# An antibody Fv against a bacterial DUF3997 domain-containing protein

How does a binder cover a surface where oily and polar side chains lie side by side? This site on a bacterial DUF3997 domain-containing protein sets leucines among glutamate, glutamine, histidine and arginine along a helical stretch, with strands and a loop alongside. Burying the hydrocarbon pays, but stripping water from its polar neighbors has a cost.

Target sequence: MFINRKGLKISVLMALMLLLAGCGPSDERLVGPYLLAHIDSQKDMYLCYELPEGNCVGRIQKTVFAVGWDERYIVAKRHPDNDRKIVQYFFLEMEKDSVTGPMTEESFHQHARLLGLPAFSKTIRQLE

Starting Fv: VH: EVQLVQSGAEVKKPGASVKVSCKASGYTFTDSYMHWVRQAPGQGLEWIGGIDPEFGITFYRRKFQGRVTMTADTSTSTVYMELSSLRSEDTAVYYCARSSFTTLAFFYWGQGTLVTVSS VL: DVQVTQSPSSLSASVGDRVTITCRSSESLTDGGGTKYLSWYLHKPGKAPQLLIYEADNRASGVPDRFSGSGSGTDFTLTISSLQPEDFATYYCQQTYSSPLTFGQGTKVEIK

Predicted complex (target, then binder):
Amino acid sequence: MFINRKGLKISVLMALMLLLAGCGPSDERLVGPYLLAHIDSQKDMYLCYELPEGNCVGRIQKTVFAVGWDERYIVAKRHPDNDRKIVQYFFLEMEKDSVTGPMTEESFHQHARLLGLPAFSKTIRQLE
Amino acid sequence: EVQLVQSGAEVKKPGASVKVSCKASGYTFTDSYMHWVRQAPGQGLEWIGGIDPEFGITFYRRKFQGRVTMTADTSTSTVYMELSSLRSEDTAVYYCARSSFTTLAFFYWGQGTLVTVSS
Amino acid sequence: DVQVTQSPSSLSASVGDRVTITCRSSESLTDGGGTKYLSWYLHKPGKAPQLLIYEADNRASGVPDRFSGSGSGTDFTLTISSLQPEDFATYYCQQTYSSPLTFGQGTKVEIK
């Protein structure tokens, strides 16, 4: 085991920290392979799927400002084209890795009741 | 005028499958849910499940999970319900019914399709 | 699953009678915004069901005003103020608060 070597421990810890940082320059792990990430600024916040190599492939495009999740689903809200007046709703079924949306609020809330979607649990207030 | 027109009566043997169609007109097909409800002889109404035709998202009552498949064809404004591994207990009149995304009340119903499962 | 139970299962009545049917839910059907996810249907043999009342107390378009709905939480009522010959049918409540969208067992209203 490489943990016993001081130099290797540092290198392994740095590599582990980079792996935990996910696919992009800055990200936050929500559940499993799914991350919130942005490239240049928070206005680029998007939902992505982390590949084994560390790359993150987009699932819900910018600008995601709220999410929630459980063991089956991720829900997300975004502003398309940086237009804060418009809110689009999405959900993702993790087993199939499939995204549904964009939806209106009314359509989303009905789908949430019919499918048992999780509540929104994280809001990025600066982006709201 | 909203209309839901279903396919005709079917007679099936146990173990077979049946596919019932529901053709919609008089509204924007993708702006609402389509539901399926059945009534077996001497029984009440039983919700089977439904579909959002825009996204193909289905929601099934658990007892039908694995035996029912609902699909939508937006080019013909038609929803299908396929029920497999039929049993005598599946003998019923099957209805399609429309609800909006705002109100989950079934404002419009098809005429019903009798499915008879007998040996 | 949310269950809804109707009472009575059947009743006999005459034209002109006031008829009351109750529907009790195993869970509250009222959301935080006050919306009540309970509908009432009329069903006659050989015909499709017909929506009478949605969201507990809203009459569907074309439904006569002798039909009214009331209630909140877990207890709901359909009232027919003066029964007419065409009202002899089976009545169903349905909860649409959560999937599965369950119906009550039905109340058959028969001529006395």

Every structure and outcome here comes from computational prediction, and none from measurement. Numbering runs sequentially along each chain rather than by an antibody scheme. Binder residues are marked VH or VL, and all others belong to the target. Each round is compared with the reference, the best design so far.

## The VH loops and CDR-L3

What does VH Phe55→Ser/Leu104→Thr do to the starting design?

It is predicted to impair binding severely, and the start remains the reference. There, VH Phe55 in CDR-H2 lies against target Thr100, Gly101 and Met103, while VH Leu104 in CDR-H3 meets Gln110 and Leu114. The variant cannot be placed reliably on the target. Small polar side chains probably leave both patches poorly covered, though the two effects cannot be separated.

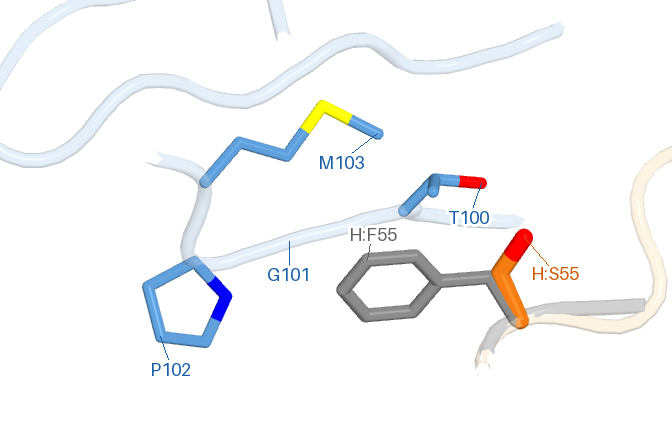
VH Phe55→Ser is overlaid on the reference pose, with the old side chain gray, the new one orange, and target Thr100, Gly101, Pro102 and Met103 blue. Only one of the repeated predictions is pictured each time, with dashes for its possible hydrogen bonds; the text goes by what most predictions agree on, which may be fewer bonds.

How does VH Asp52→Asn/VL Leu101→Trp fare?

This pair underperforms badly in silico and is dropped. In the reference, VH Asp52 in CDR-H2 hydrogen-bonds to target His111, and VL Leu101 in CDR-L3 touches Leu114. No dependable bound structure emerges for the variant. Removing the charge may weaken the histidine interaction, or the bulky indole may crowd Leu114.

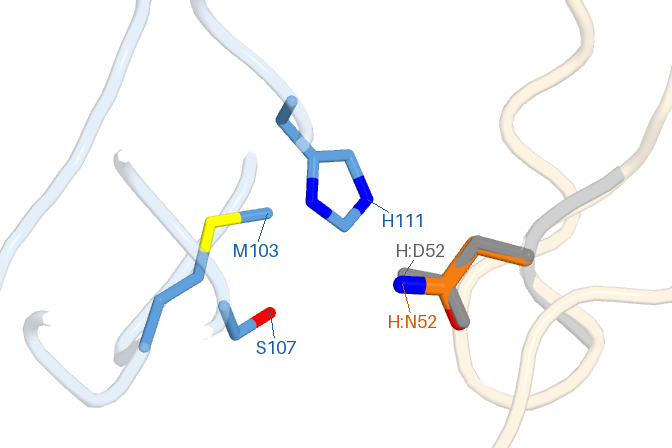
VH Asp52→Asn is overlaid on the reference pose near target Met103, Ser107 and His111.

What happens with VL Ser99→Gly?

The substitution is computed to be unfavorable, so the reference stands. This CDR-L3 position trades packing against target Leu114 for a hydrogen bond between its backbone and that of Arg113. Elsewhere, VH Tyr33 loses its bond to the His111 backbone, and VH Ile57 loses touch with Leu115. The new bond apparently does not cover those losses.

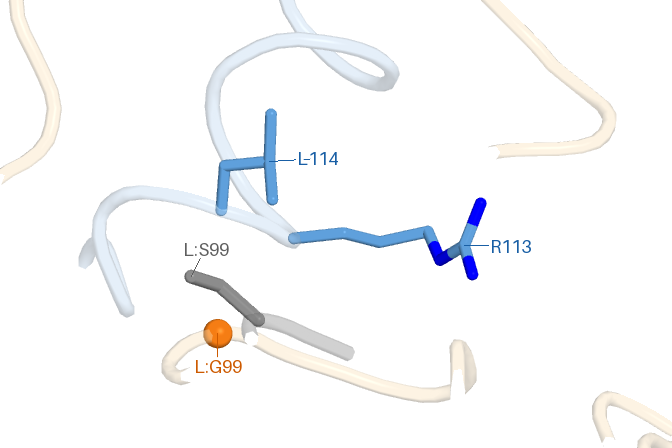
VL Ser99→Gly is shown with target Arg113 and Leu114.

What is the effect of VH Phe55→Asp/Ile57→Phe?

Predicted binding falls sharply, and neither substitution is kept. In the reference, VH Ile57 nestles among target Phe91, Thr100, His111 and Leu115, next to the patch under VH Phe55. With no trustworthy model of this complex, the cause is open: a carboxylate may be costly to bury near Met103, and a rigid ring may not fit the isoleucine's space.

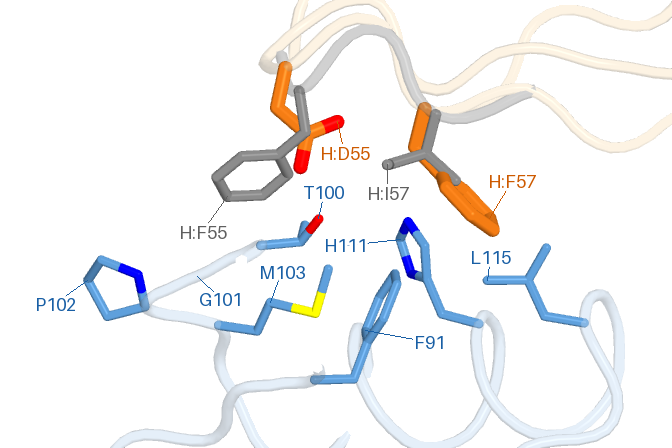
VH Phe55→Asp/Ile57→Phe is overlaid on the reference pose among target residues including Phe91, Thr100, Met103, His111 and Leu115.

## Around target Arg113 and His111

How does VL Tyr37→Leu/Ser99→Gly compare?

It outperforms the start in silico and becomes the reference. VL Tyr37 in CDR-L1 both presses against and hydrogen-bonds to target Arg113, whereas the leucine only grazes it. VL Gly99 again bonds to the Arg113 backbone, and VH Thr102 gains a hydrogen bond to Glu106.

Since the glycine alone is unfavorable, the leucine appears to make the difference, at least in its company. Perhaps removing the ring lets Arg113 settle better against CDR-L3.

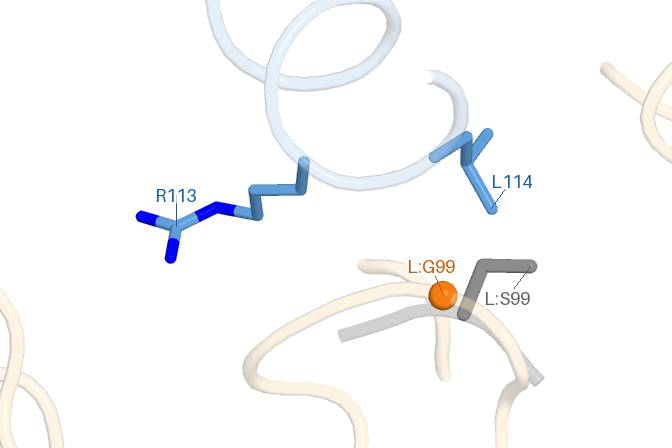
VL Ser99→Gly, one of this round's substitutions, appears beside target Arg113 and Leu114.

What follows from VH Phe59→Tyr/VL Leu101→Ile?

The pair is computed to be strongly unfavorable and is set aside. In the reference, VH Phe59 in CDR-H2 covers target His111, Leu114 and Leu115, and VL Leu101 also meets Leu114. The variant's binding position is uncertain, so contacts cannot explain the result. An added hydroxyl and a shifted branch are modest changes, which suggests a tight fit here.

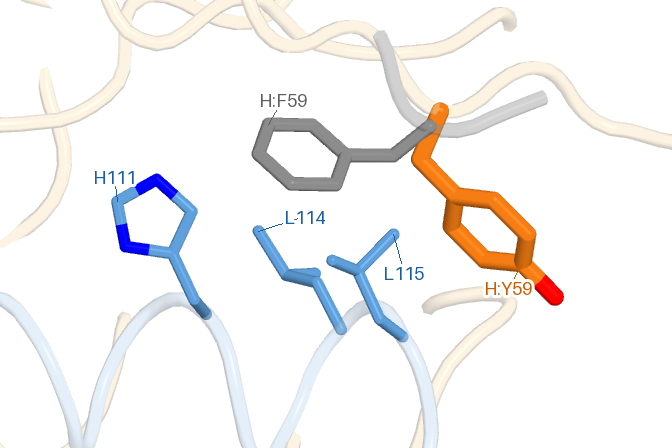
VH Phe59→Tyr is shown with target His111, Leu114 and Leu115.

And VH Tyr33→Phe/Thr102→Lys?

This combination is predicted to improve binding greatly, and both substitutions enter the reference. In CDR-H1, VH Phe33 keeps the ring's contacts with target Gln110, His111 and Leu114 but gives up the hydrogen bonds to His111. In CDR-H3, VH Lys102 retains the backbone bond to Gln110 and loses threonine's bond to Glu106. Framework residue VH Trp47 now reaches Leu114, and VL Leu37 rests against Arg113.

Closer nonpolar packing may outweigh the lost bonds, and a positive charge may suit the neighborhood of Glu106. Neither substitution can be credited alone.

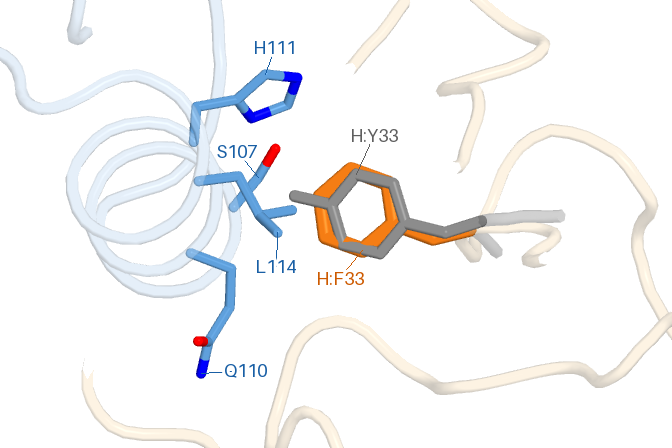
VH Tyr33→Phe is shown with target Ser107, Gln110, His111 and Leu114.

Where does VH Asp52→Glu/VL Gly99→Thr lead?

It underperforms the reference in silico and is not retained. The longer VH Glu52 still touches target His111 but no longer hydrogen-bonds to it. VL Thr99 exchanges the Arg113 backbone bond for packing against Leu114 and a bond to that residue's backbone. Meanwhile, VH Trp47 parts from Leu114, and VH Phe59 from His111 and Leu115, as though the added bulk pushes neighbors away.

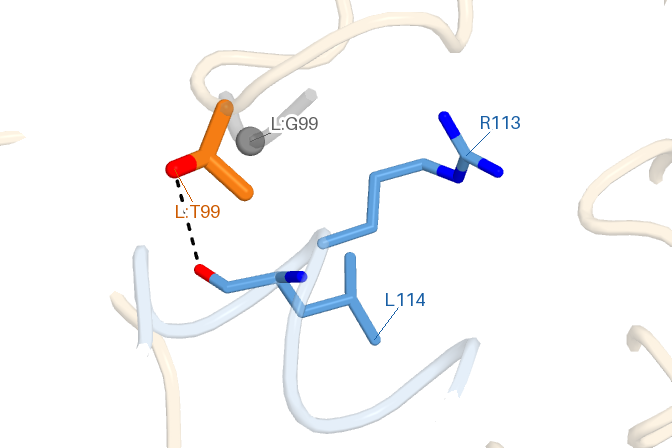
VL Gly99→Thr is shown beside target Arg113 and Leu114.

## CDR-H2, CDR-H3 and the VL loops

What does VH Phe55→Tyr change?

It is predicted to impair binding, so phenylalanine stays. The tyrosine still lies against target Thr100 and Gly101 and adds a hydrogen bond to the Pro102 backbone, but the Met103 contact disappears. This single substitution suggests that nonpolar contact with methionine is worth more here than the new bond.

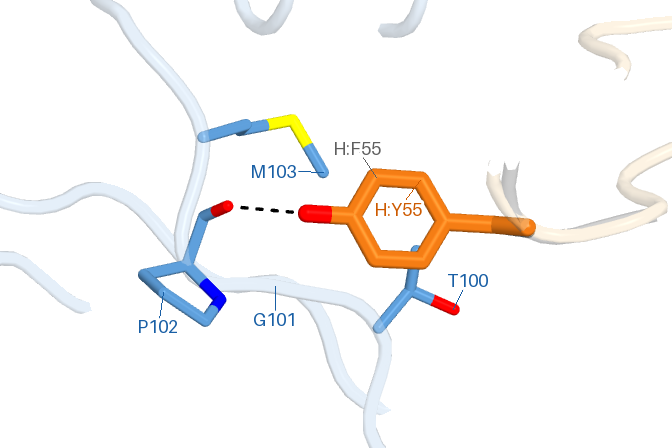
VH Phe55→Tyr is shown with target Thr100, Gly101, Pro102 and Met103.

How does the interface respond to VH Phe59→Met/Leu104→Gln?

The computed effect is very unfavorable, leaving the reference unchanged. VH Met59 holds target Leu114 and Leu115 but loses His111. VH Gln104 keeps Gln110 while giving up the leucine's contacts with Arg113 and Leu114. Although VH Ser99 gains a hydrogen bond to Gln110, the backbones of VH Phe101 and VH Lys102 lose theirs. A polar residue may unsettle CDR-H3 here, but the methionine could share the blame.

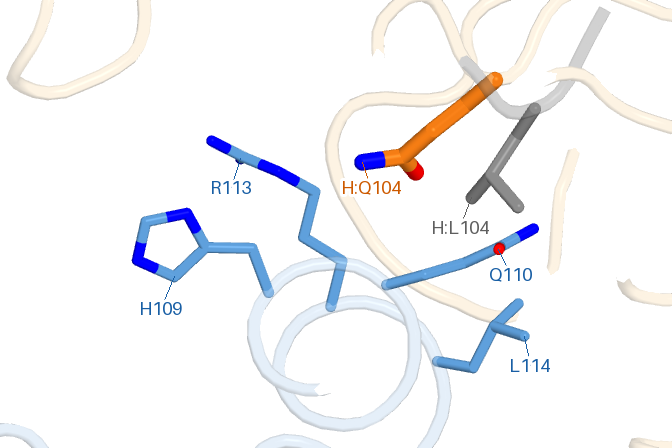
VH Leu104→Gln is shown with target His109, Gln110, Arg113 and Leu114.

What about VL Leu37→Trp/Ser98→Tyr?

It underperforms by a wide margin in silico and is discarded. VL Trp37 reaches target Gln110 as well as Arg113, while VL position 98 in CDR-L3 hardly meets Arg113 with either side chain. Arg113 gains packing from VL Tyr97 but loses it from VH Leu104. Crowding around the arginine is plausible, though these shifts do not clearly explain so large a drop.

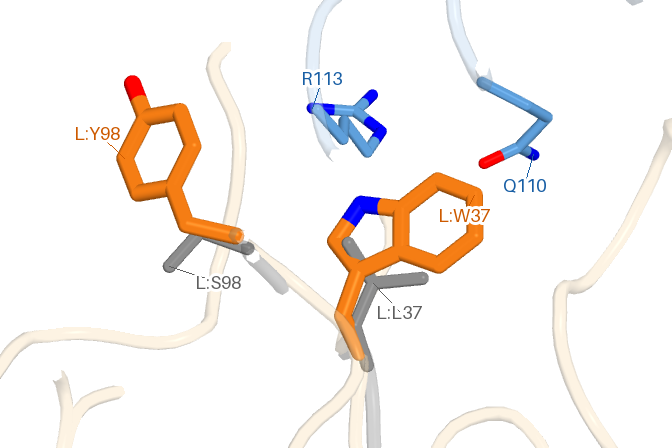
VL Leu37→Trp/Ser98→Tyr is shown with target Gln110 and Arg113.

What comes of VH Leu104→Val/VL Leu37→Thr?

The pair is computed to be unfavorable, and both leucines remain. VH Val104 reaches only target Gln110, and VL Thr37 scarcely brushes Arg113. The VL Thr96 backbone gains a bond to Arg113, but VH Trp47 loses Leu114 and VH Lys102 loses its backbone bond to Gln110. The shorter side chains probably leave this region underfilled.

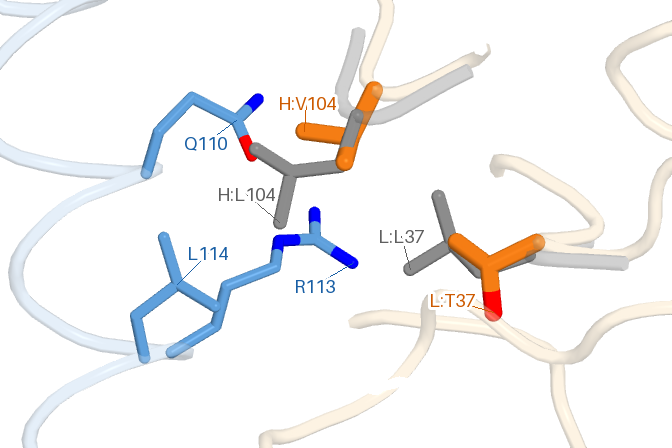
VH Leu104→Val/VL Leu37→Thr is shown with target Gln110, Arg113 and Leu114.

## The VH rings along the helix

How does VH Phe59→Tyr behave on its own?

It is predicted to impair binding and is not adopted. The tyrosine keeps the contacts with target His111, Leu114 and Leu115 and adds a hydrogen bond to His111. However, VH Trp47 separates from Leu114, and VH Phe101 from Glu106. Accommodating the hydroxyl may shift the surrounding interface.

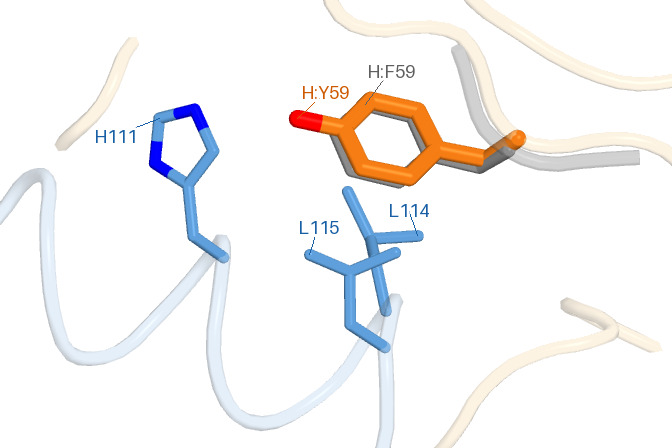
VH Phe59→Tyr appears alongside target His111, Leu114 and Leu115.

What results from VH Phe33→Tyr/VL Ser98→Gln?

This variant underperforms in silico, so the reference holds. VH Tyr33 recovers its hydrogen bonds to the side chain and backbone of target His111. VL Gln98, like the serine, is only marginally in touch with Arg113, and VL Leu37 loses its packing there. The result fits a preference for phenylalanine at VH position 33, though a second substitution again prevents a clean test.

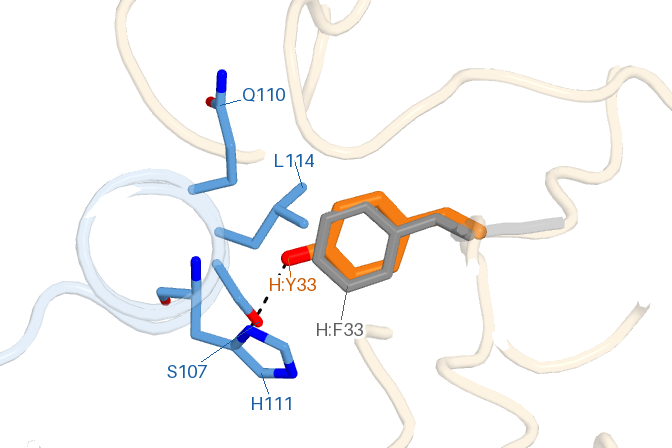
VH Phe33→Tyr is shown with target Ser107, Gln110, His111 and Leu114.

What does VH Phe101→Ser do?

It is computed to be favorable and joins the reference. This CDR-H3 position gives up ring contacts with target Glu106 and Ser107 while keeping its backbone bond to Gln110. The VH Ser100 backbone gains a bond to Gln110 as that of VH Lys102 loses one. A small polar residue may suit this polar end of the helix and let the loop readjust.

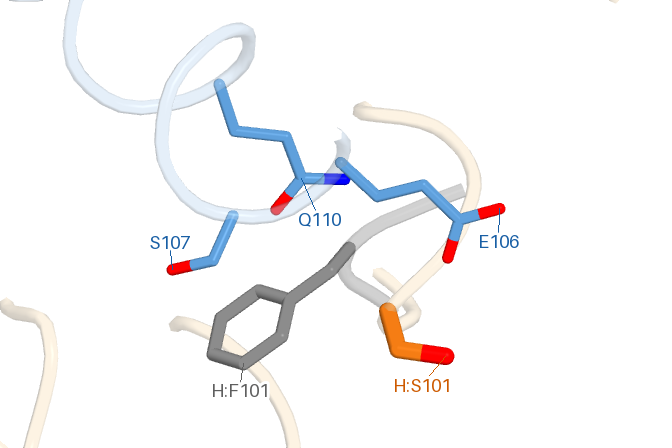
VH Phe101→Ser is shown with target Glu106, Ser107 and Gln110.

## The whole interface

Which design ranks highest overall?

It carries VH Tyr33→Phe/Phe101→Ser/Thr102→Lys and VL Tyr37→Leu/Ser99→Gly, and it far outperforms the start in silico. Its confidently modelled interface includes salt bridges from VH Lys102 to target Glu106 and from VL Asp31 to Arg113.

Final Fv: VH: EVQLVQSGAEVKKPGASVKVSCKASGYTFTDSFMHWVRQAPGQGLEWIGGIDPEFGITFYRRKFQGRVTMTADTSTSTVYMELSSLRSEDTAVYYCARSSSKTLAFFYWGQGTLVTVSS VL: DVQVTQSPSSLSASVGDRVTITCRSSESLTDGGGTKLLSWYLHKPGKAPQLLIYEADNRASGVPDRFSGSGSGTDFTLTISSLQPEDFATYYCQQTYSGPLTFGQGTKVEIK

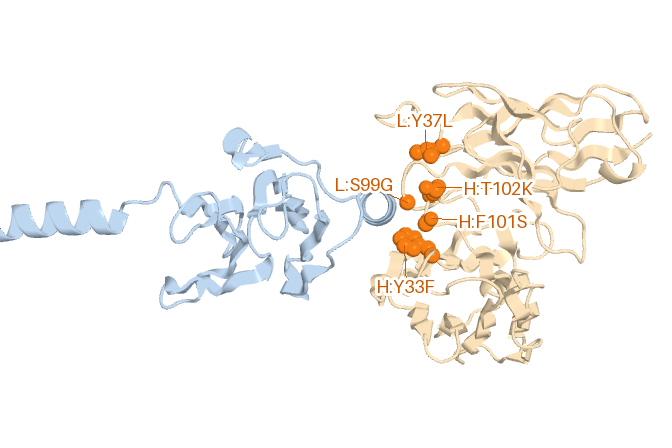
The final complex shows the target in pale blue and the binder in pale orange, with side chains that differ from the start as orange spheres.

What does this target want from a binder?

The predictions favor a closely fitted nonpolar surface. VH Phe33, VH Trp47, VH Phe59, VH Leu104 and VL Leu101 surround target Leu114, while VH Ile57 and VH Phe55 extend the cover toward Phe91, Thr100 and Met103. At Arg113, they favor VL Leu37 together with VL Gly99.

In the best model, polar groups meet specific partners: the short acid VH Asp52 at His111, VL Asp31 at Arg113, the basic VH Lys102 at Glu106, and the CDR-H3 backbone at Gln110, with a small serine at VH position 101.

The predictions disfavor adding hydroxyls to the rings at VH positions 55 and 59, and probably 33, even when hydrogen bonds form. Less certainly, because these substitutions come in pairs, they argue against small or polar residues at VH positions 55 and 104, against replacing VH Asp52, and against extra bulk at VH position 57 or VL positions 37, 99 and 101.